Scientist: The target is a bacterial MaoC-like acyl dehydratase, with this sequence: MEIGEVLPEFTCPPVTRTQLALFAGASGDHNPIHVDEDAAKASGLPGAIIHGMLSMAVLGQLVTGWVPQKNLRSFATRFAAMNYPGDAIICRGKVVGKCQEGGENLVDLELEAWNSRGEKTLAGSARVMLS

The starting antibody Fv is: VH: EVQLVESGGGLIQPGGSLRLSCVVSGFTIRNNYMSWIRQAPGKGLEWVSVILHYDYTVYADSVKGRFTISRDSSQNTLYLQMNSLRAEDTAVYYCARDRSYLDAWGQGTLVTVSS VL: DIQMTQSPSPLSASVGDRVTITCQASQDIDKYLNWYQQKPGKAPKLLIHDSTTLAAGVPSRFSGSGSGTDFTFTISSLQPEDIATYYCQQNLIYPRTFGGGTKVEIK

Co-folded model of the target and the binder:
């Protein structure tokens, strides 16, 4: 892997309201802005929005689709914009650093997620071990 | 060596159907996004469709509902089923390996839709 | 959809000239812009991806720059084998969209 090399793009199909309801149950995040259009609009949003944790999990699949999960040493994200039901989530990554520690070859990644309208929704980083 | 070879083009009347094939060697289509791109005679390039992970598909609006992209990973072959063909579908059709950029292209197959 | 506007089209230049082609996106596409070369009767060939990155085996006389909405493709010294049509393409979102192309000819 060379600095500047890009990972294969990962595109998650549009997130459905059923998936949001299931995620709300599993995560314990029952905030109605994720499942109830009227509640989201009453809160000043254009409609229901996708859980930030679900979007983060989707971005993580870019990395775990590339390397085994056991090789993932760190993963961090910052939320930048909202995703809505019906948005695809487009995940991209690039190698921005590499080093050796304790006999392990480590690679640092810059990660991004984008919605179907071309807005960056997540910015992130990861460190992975490559054997 | 990476090779993509399209076939199945020809002359067809409006309203007809045609299936294009793209036989791939040098890489496995199962592990790659694959796209169809077309070019009308004397015109520019137009993206048509892509098949993604888990066979999720995306189409240009001009072909949505009429064209179906698919693949047979055991034959390492990409397909484009074209139904309800129109004169404006006349083009050379290319298959390509899609890695967020189209880094390998076939030679194209001509589809002519004319009375 | 994101529209891509290329200029000039066509372009005539002499061997050895610096050739510049521009591409403008209808919205911010960050760095997600590719350049392709298509010679007459041939399939397109990727030259540059992500605005600035040369594809493997592409001569160093080709370069790209820009981000956001304004992008530039440059041939530092035009060679006879560079006679082709050049296309930009955004890959930020679906549908992927191409510029109208710039045909480069020798004077």
């Amino acid at each position: 892997m060379e600095i500047g090399e890009v990972l294969p793009e990962f595109t998650c199909p549009p997130v459905t309201r059923t998936q949001l309801a299931l995620f709300a149950g599993a995560s314990g995040d029952h905030n109605p802005i994720h499942v109830d259009e009227d509640a989201a609009k009453a809160s000043g949003l254009p409609g229901a929005i996708i859980h930030g944790m679900l979007s983060m999990a989707v971005l993580g699949q870019l990395v775990t689709g590339w390397v085994p999960q056991k090789n993932l040493r760190s993963f961090a994200t910052r939320f930048a914009a909202m995703n809505y039901p019906g948005d695809a989530i487009i995940c991209r990554g690039k190698v921005v650093g590499k080093c050796q520690e304790g006999g392990e070859n480590l690679v640092d990644l810059e990660l991004e997620a984008w919605n179907s309208r071309g807005e960056k929704t997540l910015a992130g980083s990861a460190r992975v071990m490559l054997s | 060596e990476v090779q993509l070879v399209e076939s199945g083009g020809g002359l067809i009347q409006p309203g007809g159907s045609l299936r294009l094939s793209c036989v791939v060697s040098g890489f496995t289509i199962r592990n790659n996004y694959m796209s169809w791109i077309r070019q009308a005679p004397g015109k520019g390039l137009e993206w048509v469709s892509v098949i993604l992970h888990y066979d999720y598909t995306v189409y240009a609006d001009s072909v949505k509902g009429r064209f179906t992209i698919s693949r047979d990973s055991s034959q390492n072959t990409l397909y484009l089923q074209m139904n309800s063909l129109r004169a404006e579908d006349t083009a050379v059709y290319y298959c390509a390996r899609d890695r967020s950029y189209l880094d390998a292209w076939g030679q194209g197959t001509l589809v002519t839709v004319s009375s | 959809d994101i529209q891509m506007t290329q200029s000039p089209s066509p372009l005539s230049a002499s061997v050895g000239d610096r050739v510049t082609i521009t591409c403008q996106a209808s919205q911010d596409i960050d760095k997600y812009l590719n350049w392709y070369q298509q010679k007459p009767g041939k399939a397109p060939k990727l030259l540059i991806h992500d605005s600035t990155t040369l594809a493997a085996g592409v001569p160093s006389r080709f370069s790209g720059s820009g981000s956001g909405t304004d992008f530039t493709f440059t041939i530092s010294s035009l060679q006879p084998e560079d006679i082709a049509t050049y296309y930009c393409q955004q890959n930020l979102i679906y549908p992927r969209t191409f510029g109208g192309g710039t045909k480069v000819e020798i004077k």

Colleague: All structures and outcomes here are computed predictions, with no experiment behind them.

Scientist: Numbering each chain sequentially, take VL tyrosine 94 to aspartate. The tyrosine grazes the target's Glu9 and Thr11. Does this mutant gain or lose predicted affinity?

Colleague: It loses a great deal, and the starting design remains the current lead. No reliable pose emerges, but a negative charge beside the target's Glu9 would plausibly be repelled.

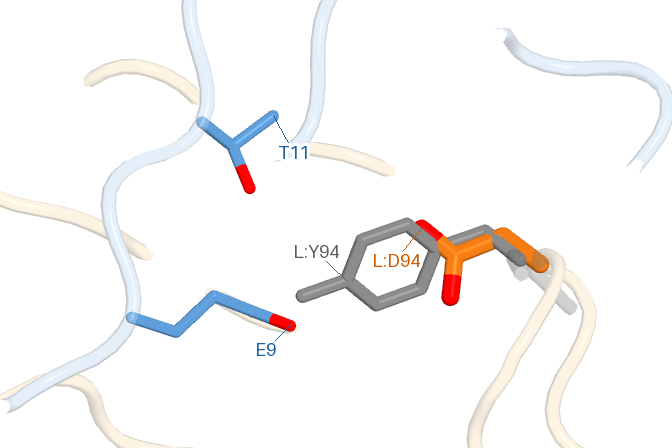
VL tyrosine 94 to aspartate, overlaid on the earlier pose near target Glu9 and Thr11, with the old side chain gray, the new one orange and target residues blue. Here and below, any dashes link polar atoms that lie close in one sampled model; the description keeps to bonds found in a majority of the models.

Scientist: Would you expect VH asparagine 32 to glutamine to loosen the hold? The asparagine has no lasting contact with the target.

Colleague: No, the predicted hold is about the same, so Asn32 stays. The slightly longer amide makes no stable contact either, which probably explains it.

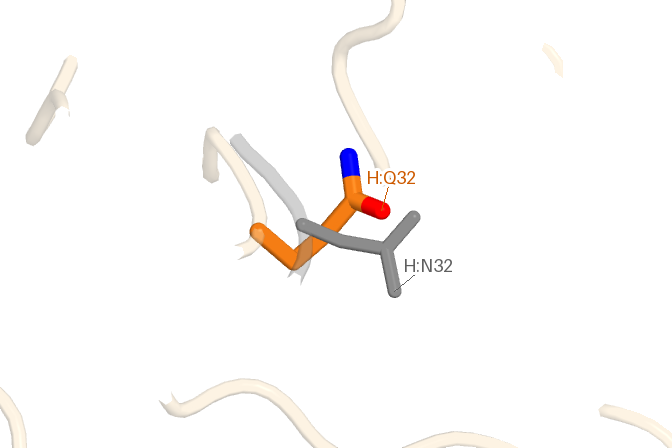
VH asparagine 32 to glutamine, with no target residue close enough to show.

Scientist: VH Asp103, in CDR-H3, also lacks a steady contact. Is it correct that aspartate 103 to asparagine outperforms the current lead?

Colleague: Correct, it is predicted to bind better and becomes the current lead. Asparagine doesn't engage the target either, so contacts don't explain the gain. Removing a negative charge might help near an acidic surface, but that is a guess.

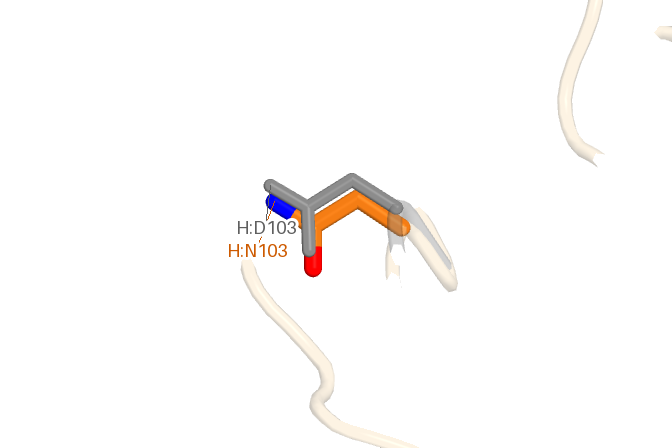
VH aspartate 103 to asparagine, with no target residue within drawing range.

Scientist: VL Lys31 sits near a like charge, the target's Lys94. Does lysine 31 to arginine lose or gain affinity?

Colleague: It gains predicted affinity, and Arg31 joins VH Asn103 in the current lead. It is still near Lys94, but now forms a salt bridge with the target's Glu112. Arginine's longer reach and broad charged tip probably make that pairing possible.

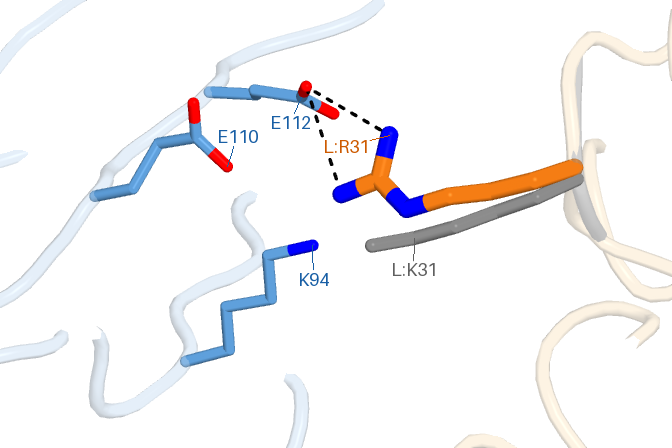
VL lysine 31 to arginine, beside target Lys94, Glu110 and Glu112.

Scientist: Back to the VL tyrosine that brushes the target's Glu9 and Thr11. Would tyrosine 94 to glutamine loosen the hold?

Colleague: The modelled hold is about unchanged, and we keep tyrosine. Glutamine makes no steady contact, while elsewhere VH Tyr54 settles against the target's Phe10. Since the ring can go at little cost, aspartate's trouble probably came from its charge.

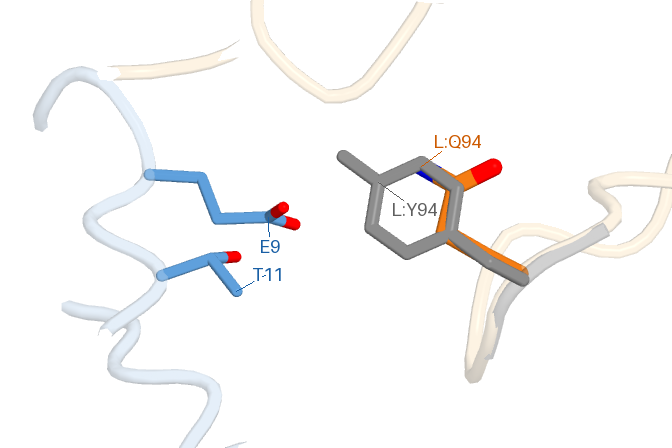
VL tyrosine 94 to glutamine, near target Glu9 and Thr11.

Scientist: VL Arg31 pairs with the target's Glu112 and lies close to its Lys94. Is it fair to say arginine 31 to tyrosine improves on the current lead?

Colleague: No, it is predicted to underperform, so arginine stays. Tyrosine only skims the target's Lys94, Glu110 and Glu112. The salt bridge was apparently worth more than relief from the neighboring positive charge.

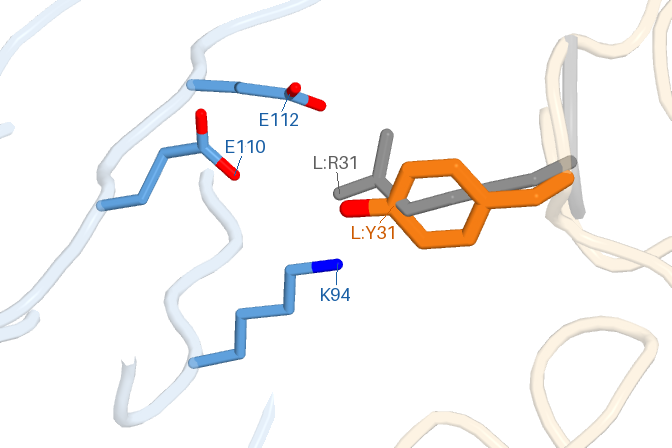
VL arginine 31 to tyrosine, beside target Lys94, Glu110 and Glu112.

Scientist: VL Asp30 rests on the target's Trp114, close to the similarly charged Glu112. Which way does aspartate 30 to serine move affinity?

Colleague: Neither way to speak of in the prediction, and Asp30 remains. Serine keeps the Trp114 contact and removes the like-charge pairing, so that repulsion seems to cost little.

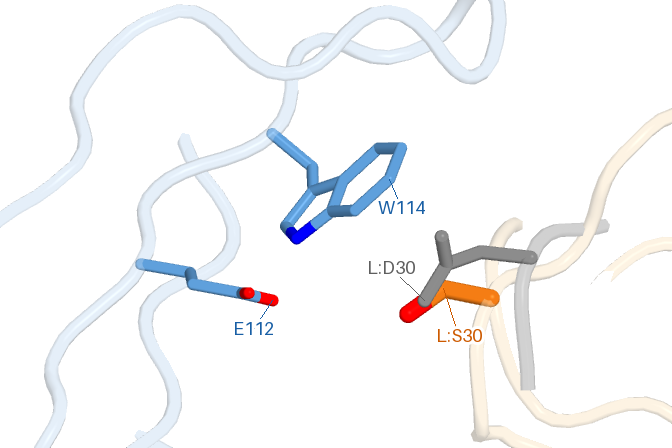
VL aspartate 30 to serine, near target Glu112 and Trp114.

Scientist: VL Gln27 hydrogen-bonds to the backbone of the target's Arg117. Would you expect glutamine 27 to isoleucine to weaken the grip?

Colleague: No, the computed grip is much the same, and we keep glutamine. Isoleucine cannot make that bond and finds no steady contact, while VH Ser100 gains a hydrogen bond to the backbone of the target's Glu9. Either the lost bond matters little or the new one offsets it.

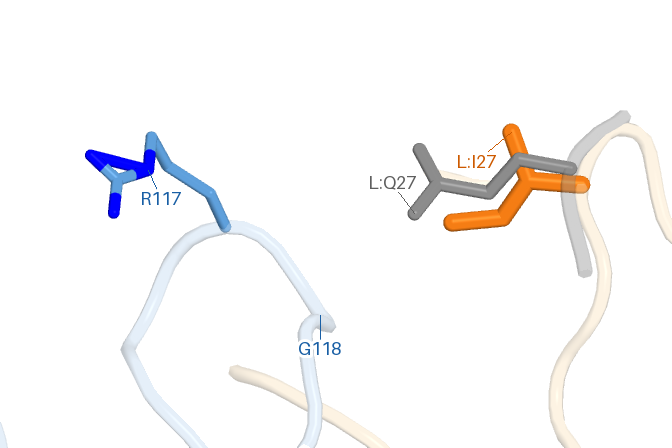
VL glutamine 27 to isoleucine, near target Arg117 and Gly118.

Scientist: VL Tyr32 lies against the target's Arg92 and Trp114 and hydrogen-bonds to its Glu112. Does tyrosine 32 to methionine beat the current lead?

Colleague: No, predicted binding is far worse, and tyrosine stays. Methionine still touches Arg92 and Trp114, but loses the bond to Glu112. Hydrophobic bulk alone seems insufficient, though this mutant cannot separate the value of the hydroxyl from that of the flat ring.

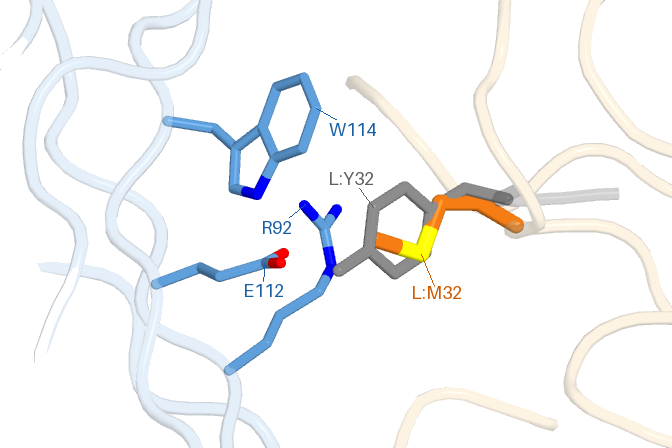
VL tyrosine 32 to methionine, against target Arg92, Glu112 and Trp114.

Scientist: Now take VH arginine 99 to leucine together with VL aspartate 30 to valine. The arginine rests on the target's Pro8, and the aspartate on its Trp114, near Glu112. Is affinity lost or gained?

Colleague: Predicted affinity falls, and neither change is kept. The antibody adopts a different pose, with VH Leu99 just brushing the target's Asp29 and VL Val30 making no stable contact. Serine's tolerance at VL 30 casts some suspicion on losing the arginine, but valine is branched and hydrophobic, so either change could be responsible.

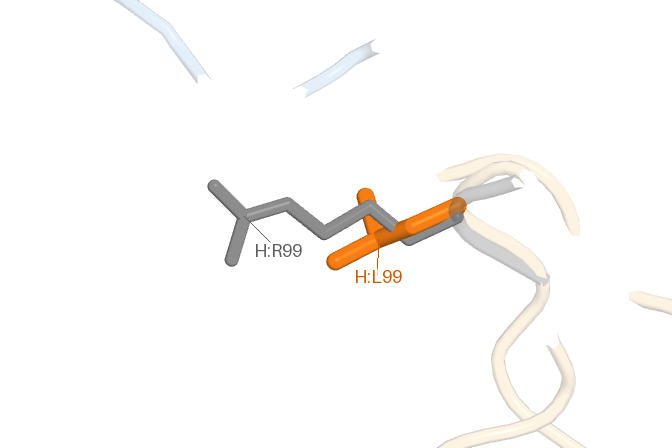
VH arginine 99 to leucine, with the old binder overlaid on the new pose and no target residue close enough to show.

Scientist: What about VH arginine 99 to aspartate alone, again replacing the side chain on the target's Pro8? Would that loosen the hold?

Colleague: Yes, the predicted hold is far weaker, so Arg99 stays. There is no trustworthy pose to inspect. Aspartate is probably too short to cover Pro8, and it brings negative charge toward a stretch carrying the target's Glu5 and Glu9.

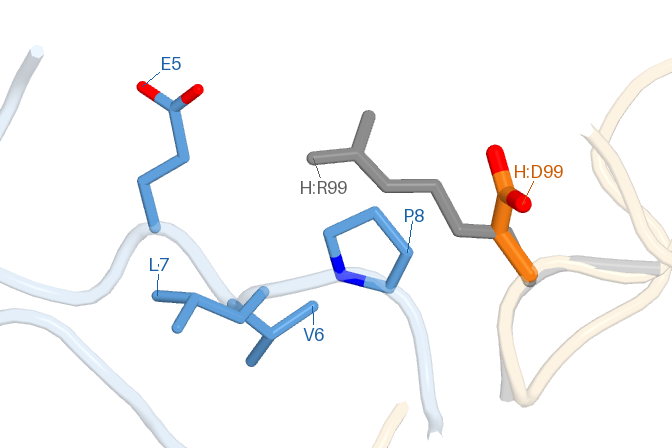
VH arginine 99 to aspartate, overlaid on the earlier pose beside target Glu5, Val6, Leu7 and Pro8.

Scientist: VH Tyr56 sits against the target's Pro13 and Pro14. Would I be correct that tyrosine 56 to histidine outperforms the current lead?

Colleague: No, it falls far behind in predicted binding, and we keep tyrosine. The mutant has no dependable pose. Prolines stack well on electron-rich aromatic rings, and histidine's smaller, more polar ring may be a poor substitute.

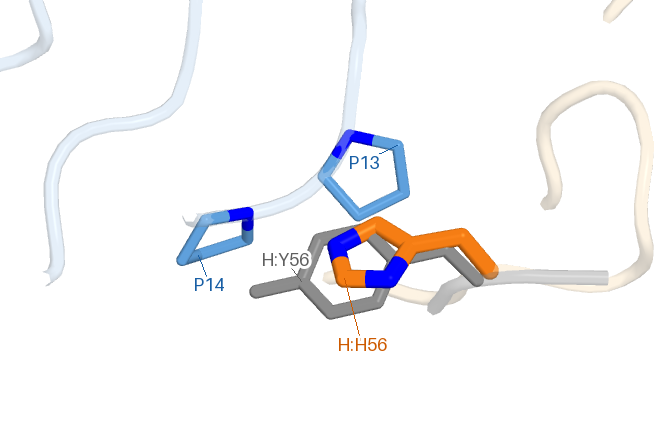
VH tyrosine 56 to histidine, overlaid on the earlier pose beside target Pro13 and Pro14.

Scientist: VL Ile93 lightly touches the target's Ile90, Arg92 and the loop from Asn115 to Gly118. Does isoleucine 93 to lysine gain or lose affinity?

Colleague: It loses predicted affinity, so isoleucine remains. Lysine grazes only Ser116, Arg117 and Gly118. It probably fits the site less snugly, and its positive charge may be unwelcome near the two target arginines.

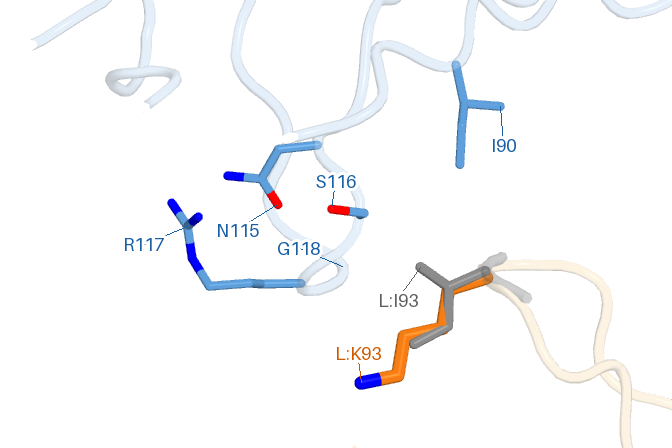
VL isoleucine 93 to lysine, near target Ile90 and Asn115 through Gly118.

Scientist: Consider VH leucine 52 to valine with VH aspartate 98 to leucine. Leu52 rests on the target's Thr11, and Asp98 has no steady contact. Would you expect a looser hold?

Colleague: No, the predicted hold is far tighter, and both changes enter the current lead. Val52 keeps the Thr11 contact, and Leu98 lies against the target's Glu9. VH Arg99 gains a backbone-to-backbone hydrogen bond with Glu9, and VH Ser100 bonds to the backbone of the target's Leu7 and Glu9. Removing an acid near Glu9 may let CDR-H3 settle closer, but neither change appears alone, so neither can take the credit.

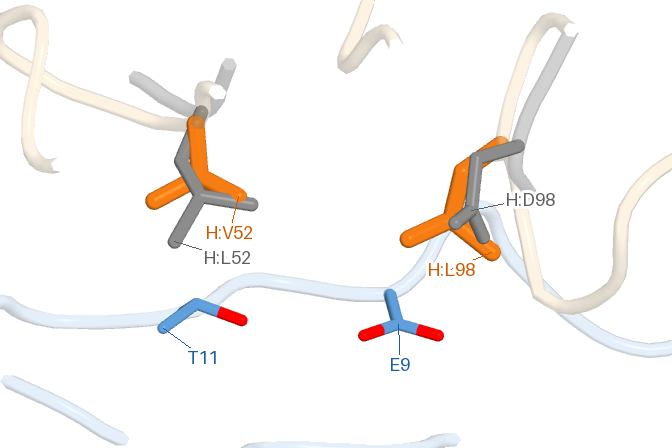
VH leucine 52 to valine and aspartate 98 to leucine, near target Glu9 and Thr11.

Scientist: Which design is best overall?

Colleague: That one, carrying VH Val52, Leu98 and Asn103 with VL Arg31. It is predicted to bind far better than the start, with a confidently modelled interface. Its sequence is: VH: EVQLVESGGGLIQPGGSLRLSCVVSGFTIRNNYMSWIRQAPGKGLEWVSVIVHYDYTVYADSVKGRFTISRDSSQNTLYLQMNSLRAEDTAVYYCARLRSYLNAWGQGTLVTVSS VL: DIQMTQSPSPLSASVGDRVTITCQASQDIDRYLNWYQQKPGKAPKLLIHDSTTLAAGVPSRFSGSGSGTDFTFTISSLQPEDIATYYCQQNLIYPRTFGGGTKVEIK

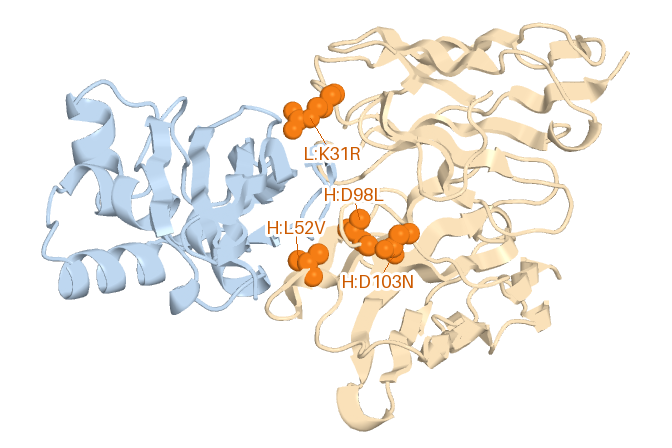
The whole final complex, with the target pale blue, the binder pale orange and side chains that differ from the start as orange spheres.

Scientist: So what does this target want from a binder?

Colleague: The predictions favor covering two patches. Along the target's Val6 to Pro14, they favor tyrosine at VH 56 on the prolines, arginine at VH 99 on Pro8, and CDR-H3 hydrogen bonds to the exposed backbone, with VH Val52 and Leu98 as a pair. VH Tyr33 and VL Tyr94 also hydrogen-bond to this stretch, and VL Arg96 forms a salt bridge with Glu9, though the roles of Tyr33 and Arg96 are untested.

Around the target's Arg92, Glu112 and Trp114, they favor tyrosine at VL 32 for both packing and hydrogen bonding, arginine at VL 31 for the salt bridge, and isoleucine over lysine at VL 93. VL 27, VL 30 and VH 32 each tolerate a substitution.

They disfavor replacing VH Tyr56 with histidine or VL Tyr32 with methionine, and placing acids near the target's Glu9. Aspartate fares poorly at VL 94 and VH 99, and two of the improved mutants remove one from CDR-H3.